Scientist: The target is putative replication factor C subunit 4 from Toxoplasma gondii: MRIWISLSLQVCDNPPPEAVRSMLMECLAGKWREAHDIAAELLRRGYTPMDVVLTTRSVLSRFENECKEHILLEYLKYVGLAHMTMSAGLSTPLQLDKMLANLCRVSLVLPA

The starting binder is a nanobody: EVQLVESGGGLVQAGGSLRLSCVASGITVETAAIAWYRQPPGNERDWVATIYLDEIRYADSVKGRFTVSRDNAKNTLYLQMNSLEPEDTATYYCWDKQNKIWGQGTLVTVSS

This is the structural model for those sequences.
């Protein structure tokens, strides 16, 4: 068996923070499909759902100027739940989709 | 064109009840994110409640006293207000969160 390793195709780095930020801005606007499309493109590039969740947590640590605290706390809750589920071995695109749906729902039901 | 028309406001004694209506056109209340706000005399608008799909959220000041419901056949959202207090005196508005459209408001006055 021959194993080819291409360093030019390696996606070991975190997802671009700006892409994750854009995904979160779509969630804040309640635009689930748009947020999903960004996440799907990241997965197509070879990032895992866990990679996206971890970067999302990092971006959220600097999100206090983008939304009110009560929304940010709900976002942190759902991102934490997704992280826990994925750490338990369920790192699937479905779990990422569930996270995004919850973020969009929170943004639509809570006052800005 | 989206329009929201509130009705049902009036004068009521403290401890009383009142039901407000918000009739929508140009959107479907079943799937829209619609909120109730109120503006006390001389003050800013305060969030009261939001309904989106099967989720309803309330401001702490009205929990247990106010109930949101909808009649999809009439494309109408309701706010049932019980145990009214003088501090509930305000102009009540419905707001389409996605299209950013306000209704004209309906005045509720709660007398001691």
């Amino acid at each position: 068996m021959r194993i080819w390793i291409s360093l030019s195709l390696q996606v070991c780095d975190n997802p671009p923070p700006e892409a994750v930020r854009s995904m979160l801005m779509e969630c804040l606007a309640g635009k689930w499909r748009e947020a999903h499309d960004i996440a799907a493109e990241l997965l197509r590039r070879g990032y895992t759902p866990m990679d996206v969740v971890l970067t999302t947590r990092s971006v959220l640590s600097r999100f206090e100027n983008e939304c009110k605290e009560h929304i940010l706390l709900e976002y942190l809750k759902y991102v934490g739940l997704a992280h826990m589920t994925m750490s338990a071995g369920l790192s699937t695109p479905l779990q990422l989709d569930k996270m995004l749906a919850n973020l969009c729902r929170v943004s639509l039901v809570l006052p800005a | 064109e989206v329009q929201l028309v509130e009705s049902g406001g009036g004068l009521v004694q403290a401890g009383g009840s009142l039901r407000l209506s918000c009739v929508a056109s140009g959107i479907t209340v079943e799937t829209a994110a619609i909120a109730w706000y109120r503006q006390p005399p001389g003050n800013e608008r305060d969030w009261v409640a939001t309904i989106y799909l099967d989720e309803i959220r309330y401001a702490d000041s009205v929990k247990g006293r106010f109930t949101v419901s909808r009649d999809n056949a009439k494309n109408t959202l309701y706010l049932q207000m019980n145990s009214l207090e003088p501090e509930d005196t305000a102009t009540y508005y419905c707001w389409d969160k996605q299209n950013k459209i306000w209704g004209q408001g309906t005045l509720v006055t709660v007398s001691s």

Where do they meet?

Colleague: At the target's C-terminus, where a helix carrying Arg105, Ser107, Leu108 and Val109 runs into a loop with Leu110 and Pro111. Nanobody numbering is sequential. All structures and outcomes here are computed, with no experimental confirmation.

Scientist: The binder's CDR2 Tyr52 rests against target Arg105, Leu108 and Val109, while its Asp54 makes no steady contact. How does binding shift with Y52W and D54Q?

Colleague: Sharply downward, in the prediction, with no reliable pose. Tryptophan may be too bulky, though either mutation could be responsible.

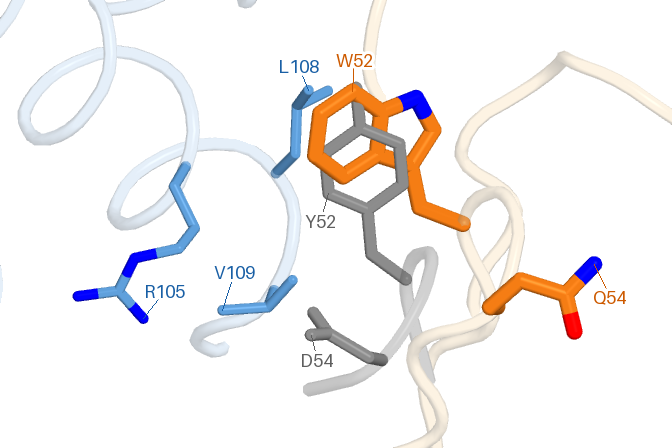
Y52W and D54Q near target Arg105, Leu108 and Val109, with old side chains gray, new ones orange and target residues blue. Only one of the repeated predictions is pictured each time, with dashes for its possible hydrogen bonds; some don't hold up in repeat predictions, and the text doesn't count them.

Scientist: In CDR3, Lys97 touches target Leu108 and hydrogen-bonds to the Ser107 and Leu110 backbone. Does K97N with Y52M leave affinity intact?

Colleague: No, predicted affinity plummets and the placement becomes uncertain. Asparagine may be too short to reach that backbone, and methionine lacks tyrosine's flat ring.

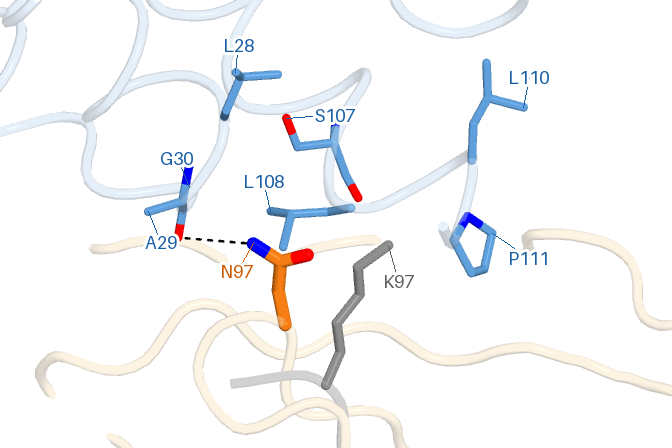
K97N near target Ser107, Leu108 and Leu110.

Scientist: CDR2's Arg57 lies against target Val109 and Leu110. What do Y52T and R57M do to engagement?

Colleague: Probably weaken it greatly, as no dependable complex emerges. Losing the ring, the charge or both could explain it.

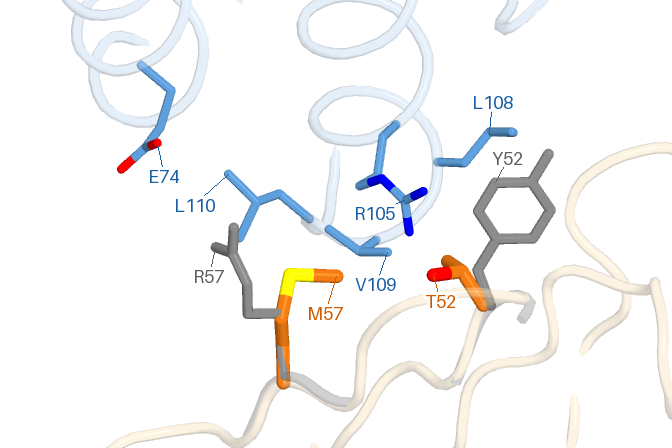
Y52T and R57M near target Arg105, Val109 and Leu110.

Scientist: Is K97W alone, replacing that backbone-bonding lysine, a stronger binder than the parent sequence?

Colleague: No, it is predicted to be far weaker, without a settled pose. A rigid ring presumably cannot replace a flexible, positive hydrogen-bond donor at the helix end.

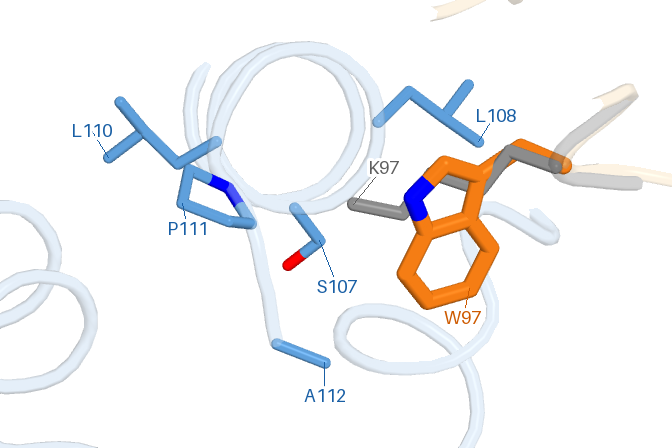
K97W near target Ser107, Leu108 and Leu110.

Scientist: The binder's Tyr52 and Arg57 both touch target Val109. Does it bind better with Y52I and R57L?

Colleague: No, much worse in the model, which cannot place it confidently. Hydrophobicity alone seems insufficient, even against this greasy patch.

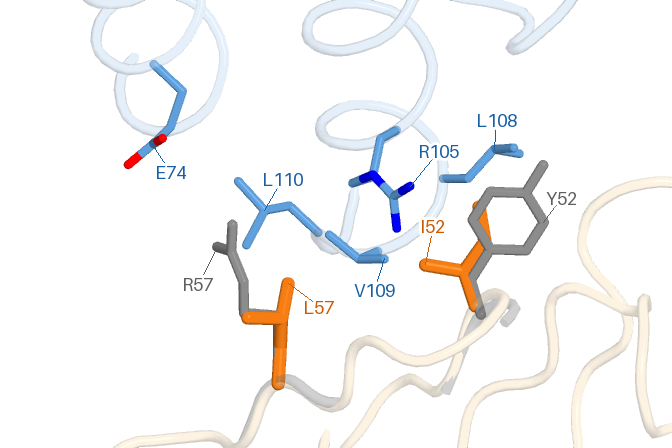
Y52I and R57L near target Leu108, Val109 and Leu110.

Scientist: CDR1's Ala33 contacts target Leu108. Is A33L with R57V likely to make the binder stickier?

Colleague: No, likely far less sticky, with no clear docking. The arginine is gone again, so leucine cannot be judged separately.

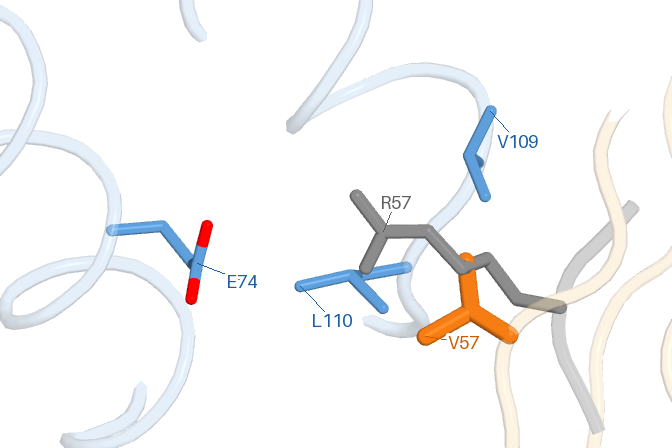
R57V near target Glu74, Val109 and Leu110.

Scientist: CDR2's Glu55 touches target Val109 and forms a salt bridge with Arg105, which the binder's Tyr52 also contacts. Which way does binding move with Y52H and E55Q?

Colleague: Steeply downward, by prediction, and the pose is unresolved. A smaller ring and a neutralized acid could both loosen the hold on Arg105.

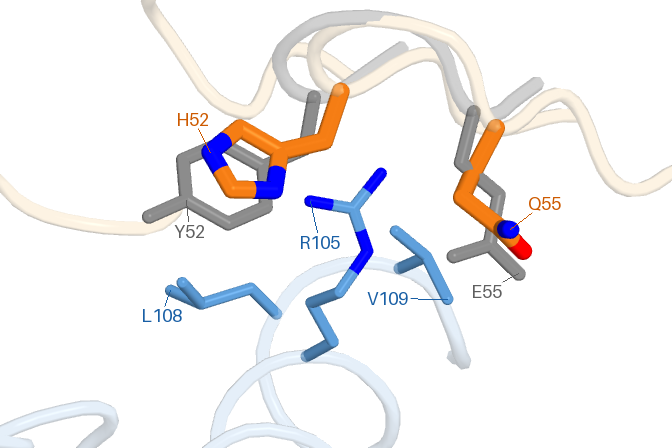
Y52H and E55Q near target Arg105, Leu108 and Val109.

Scientist: Does affinity survive A33I and E55D, at the binder's contacts with target Leu108 and Arg105 respectively?

Colleague: Predicted affinity actually increases, making this the parent sequence. Ile33 touches Leu108, Asp55 touches Arg105 and Val109 without the salt bridge, and framework Trp47 gains target Leu110. The binder's Tyr52 loses Leu108, and Lys97 loses both backbone bonds. Better hydrophobic packing may contribute, but these contacts don't readily explain the gain.

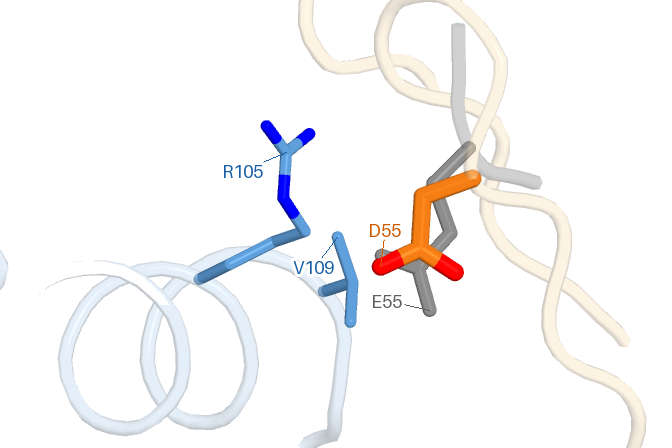
E55D near target Arg105 and Val109.

Scientist: Beside that Asp55, the binder's Leu53 has no consistent target contact. What follows from L53G and D55S?

Colleague: Probably much weaker engagement, with no trustworthy pose. Glycine may loosen CDR2, while serine removes the negative charge near target Arg105.

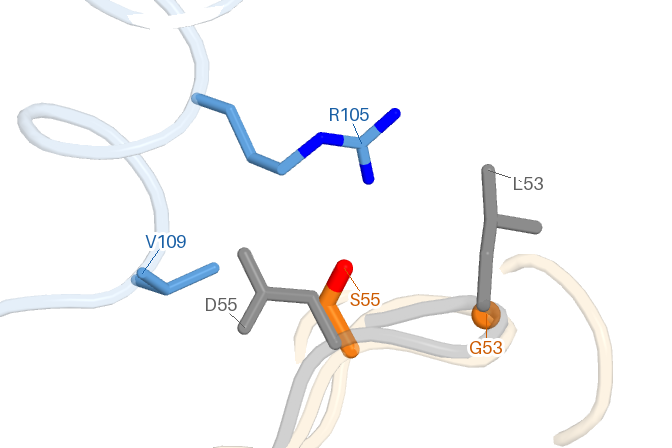
L53G and D55S near target Arg105 and Val109.

Scientist: In this parent, the binder's Asp54 grazes target Arg105, and its Arg57 forms a salt bridge with target Glu74. Is the D54L, R57E variant stronger?

Colleague: No, far weaker as modelled, with no convincing complex. Glutamate at 57 would plausibly repel Glu74, though leucine's part is unknown.

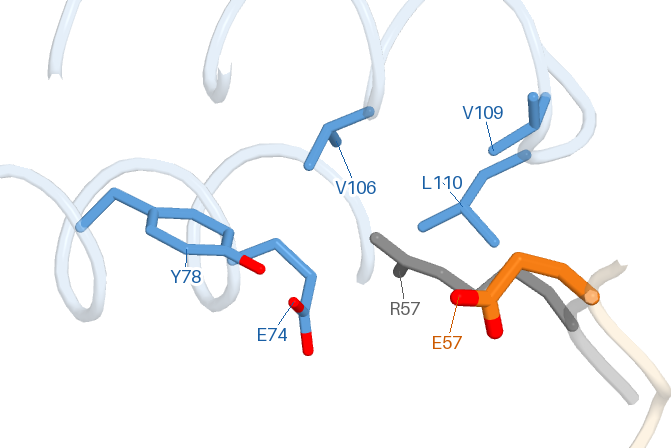
R57E near target Glu74, Val109 and Leu110.

Scientist: The binder's Asp55 and Arg57 sit by target Arg105 and Glu74 respectively. Is binding better with D55T and R57S?

Colleague: No, it is expected to be much worse, and the docking is uncertain. Short, neutral side chains presumably sacrifice both reach and charge complementarity.

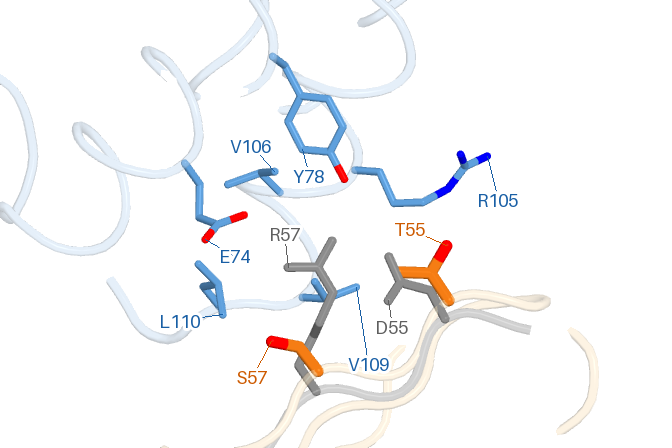
D55T and R57S near target Glu74, Arg105 and Val109.

Scientist: The binder's Tyr52 now packs only against target Val109. Would Y52E make it stickier?

Colleague: No, likely far less sticky, with no reliable placement. This mutation stands alone, suggesting that hydrophobic cover for Val109 matters more here than another acid near Arg105.

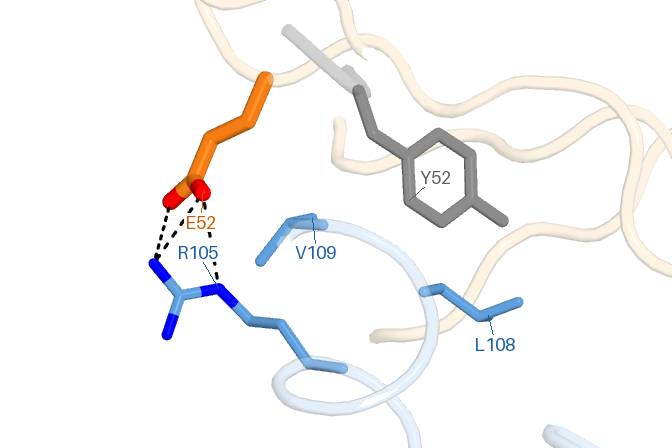
Y52E near target Arg105, Leu108 and Val109.

Scientist: The binder's Lys97 still touches target Leu108, and its Asp54 skims Arg105. How does binding respond to D54P and K97I?

Colleague: It falls heavily in the prediction, leaving no firm pose. Isoleucine's side chain cannot donate hydrogen bonds, and proline may distort CDR2.

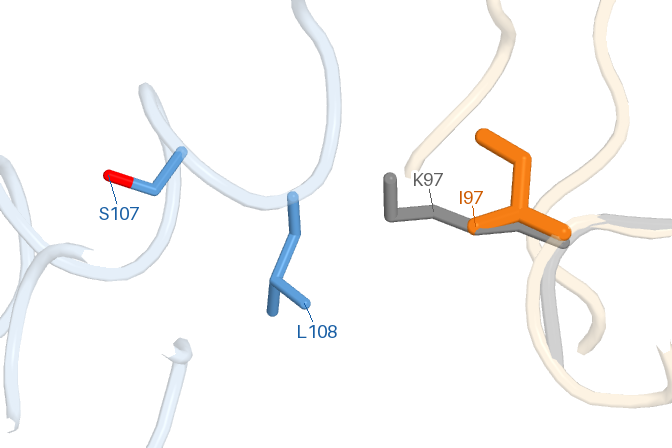
K97I near target Ser107 and Leu108.

Scientist: The binder's Ile33 and Lys97 both contact target Leu108. Do I33P and K97R preserve affinity?

Colleague: Computed affinity rises, so this becomes the parent sequence. Both new residues touch Leu108, and Arg97 hydrogen-bonds to the target's Ser107 backbone. The binder's Tyr52 regains Leu108 and Asp55 forms a salt bridge with Arg105, although Trp47 loses Leu110 and Arg57 approaches the like-charged Arg105. Arginine's long, positive side chain may suit the helix end, but proline could share the credit.

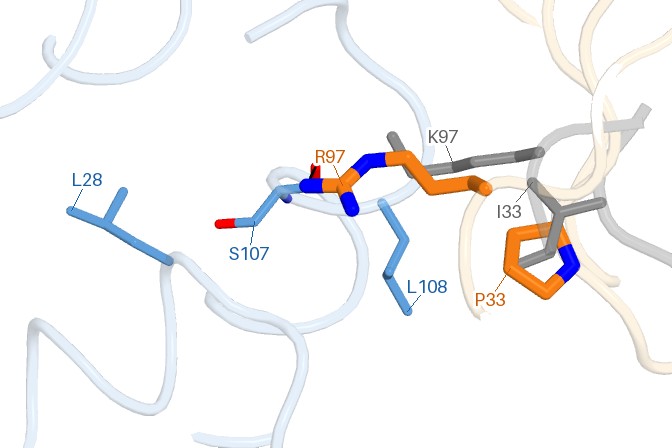
I33P and K97R near target Leu28, Ser107 and Leu108.

Scientist: CDR2's Thr50 touches target Val109 and hydrogen-bonds to its backbone. What would T50G mean for engagement?

Colleague: Probably stronger engagement, and it is carried forward. Gly50 only brushes Val109, while the binder's Trp47 recovers target Leu110. Removing the side chain may let the surfaces settle together, outweighing the lost hydrogen bond.

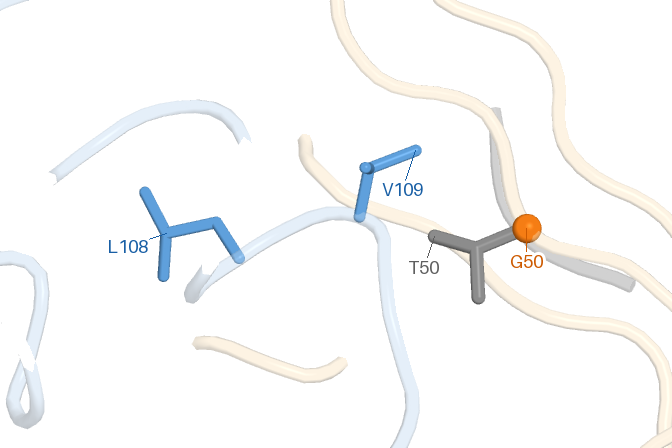
T50G near target Leu108 and Val109.

Scientist: With the binder's Gly50 skimming target Val109 and its Arg57 paired with Glu74, does the G50A, R57F variant beat the parent sequence?

Colleague: No, it is predicted to be far weaker, with no credible pose. Threonine was accommodated at 50, so I suspect the lost arginine more than the added methyl.

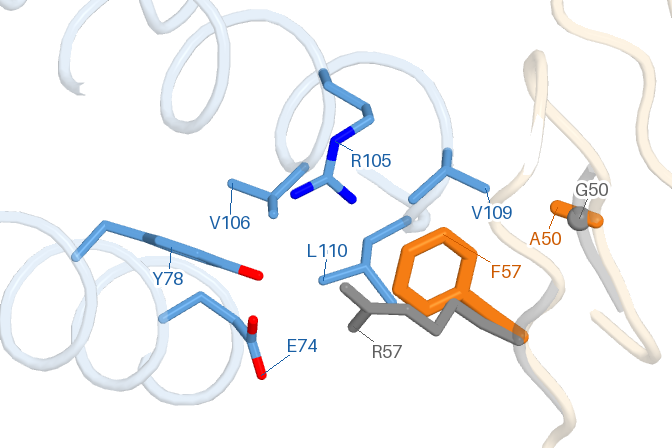
G50A and R57F near target Glu74, Val109 and Leu110.

Scientist: The binder's Gly50 and Ile51 both lightly touch target Val109. Do G50Y and I51V improve binding?

Colleague: No, modelled binding is much worse and the placement is unclear. Tyrosine probably crowds Val109, although valine's effect isn't isolated.

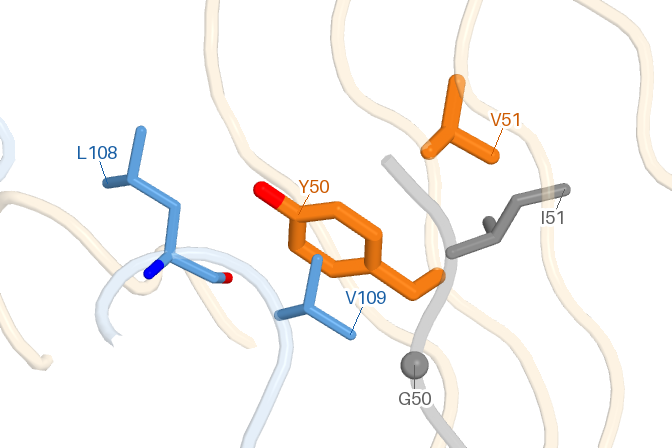
G50Y and I51V near target Leu108 and Val109.

Scientist: The binder's Tyr52 covers target Arg105, Leu108 and Val109, while its Arg57 reaches Glu74, Val109 and Leu110. Are Y52L and R57P likely to add stickiness?

Colleague: No, the variant is likely far less sticky, and its pose shifts. Leu52 touches target Arg105, Val106 and Val109, while Pro57 keeps only Leu110. The binder's Thr31 and Ala32 backbones hydrogen-bond to Arg105 and its Ala35 meets Val109, but Asp55 loses its contacts. The new interactions apparently cannot repay the loss of both salt bridges.

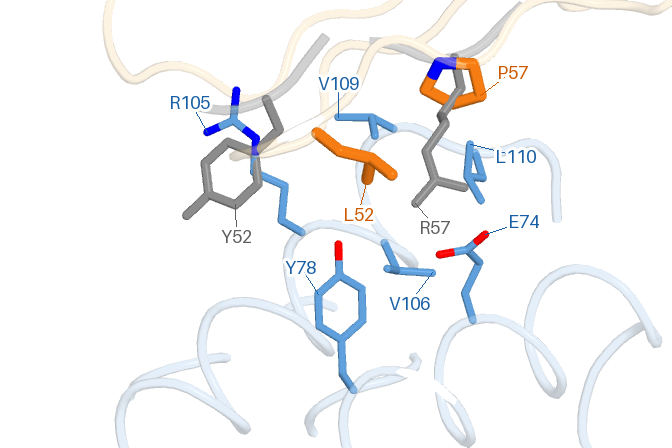
Y52L and R57P near target Glu74, Arg105, Val106, Val109 and Leu110.

Scientist: Which design comes out best overall?

Colleague: The one carrying A33P, T50G, E55D and K97R, predicted to bind far better than the start, with a confidently modelled interface: EVQLVESGGGLVQAGGSLRLSCVASGITVETAPIAWYRQPPGNERDWVAGIYLDDIRYADSVKGRFTVSRDNAKNTLYLQMNSLEPEDTATYYCWDRQNKIWGQGTLVTVSS

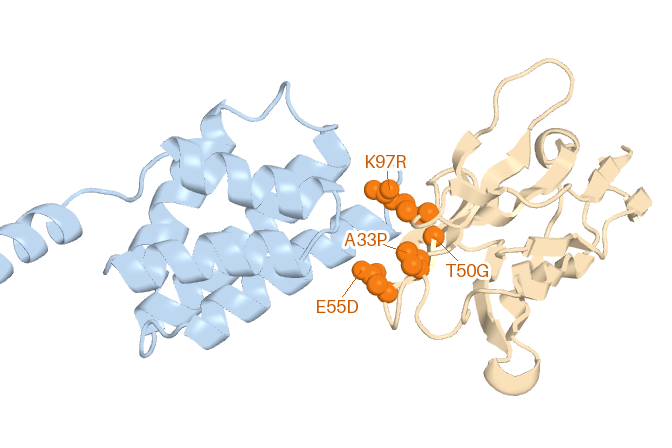
The final complex, with the target pale blue, the binder pale orange and side chains differing from the start as orange spheres.

Scientist: What does this target want from a binder?

Colleague: The predictions favor hydrophobic cover for its helix end and loop, flanked by matching charges. On the binder, that means Tyr52 across target Arg105, Leu108 and Val109, Trp47 against Leu110 and Pro111, and a nonpolar residue such as Pro33 on Leu108. Glycine suits position 50, beside Val109.

They also favor an acid at binder position 55 facing target Arg105, arginine at 57 facing Glu74, and a long, positive donor at 97 for the Ser107 backbone. They disfavor an acid at 52 and tryptophan at 97, each tested alone. With less certainty, because the mutations came in pairs, they argue against other replacements for Tyr52, a large ring at 50, and removing the charge at 55, 57 or 97.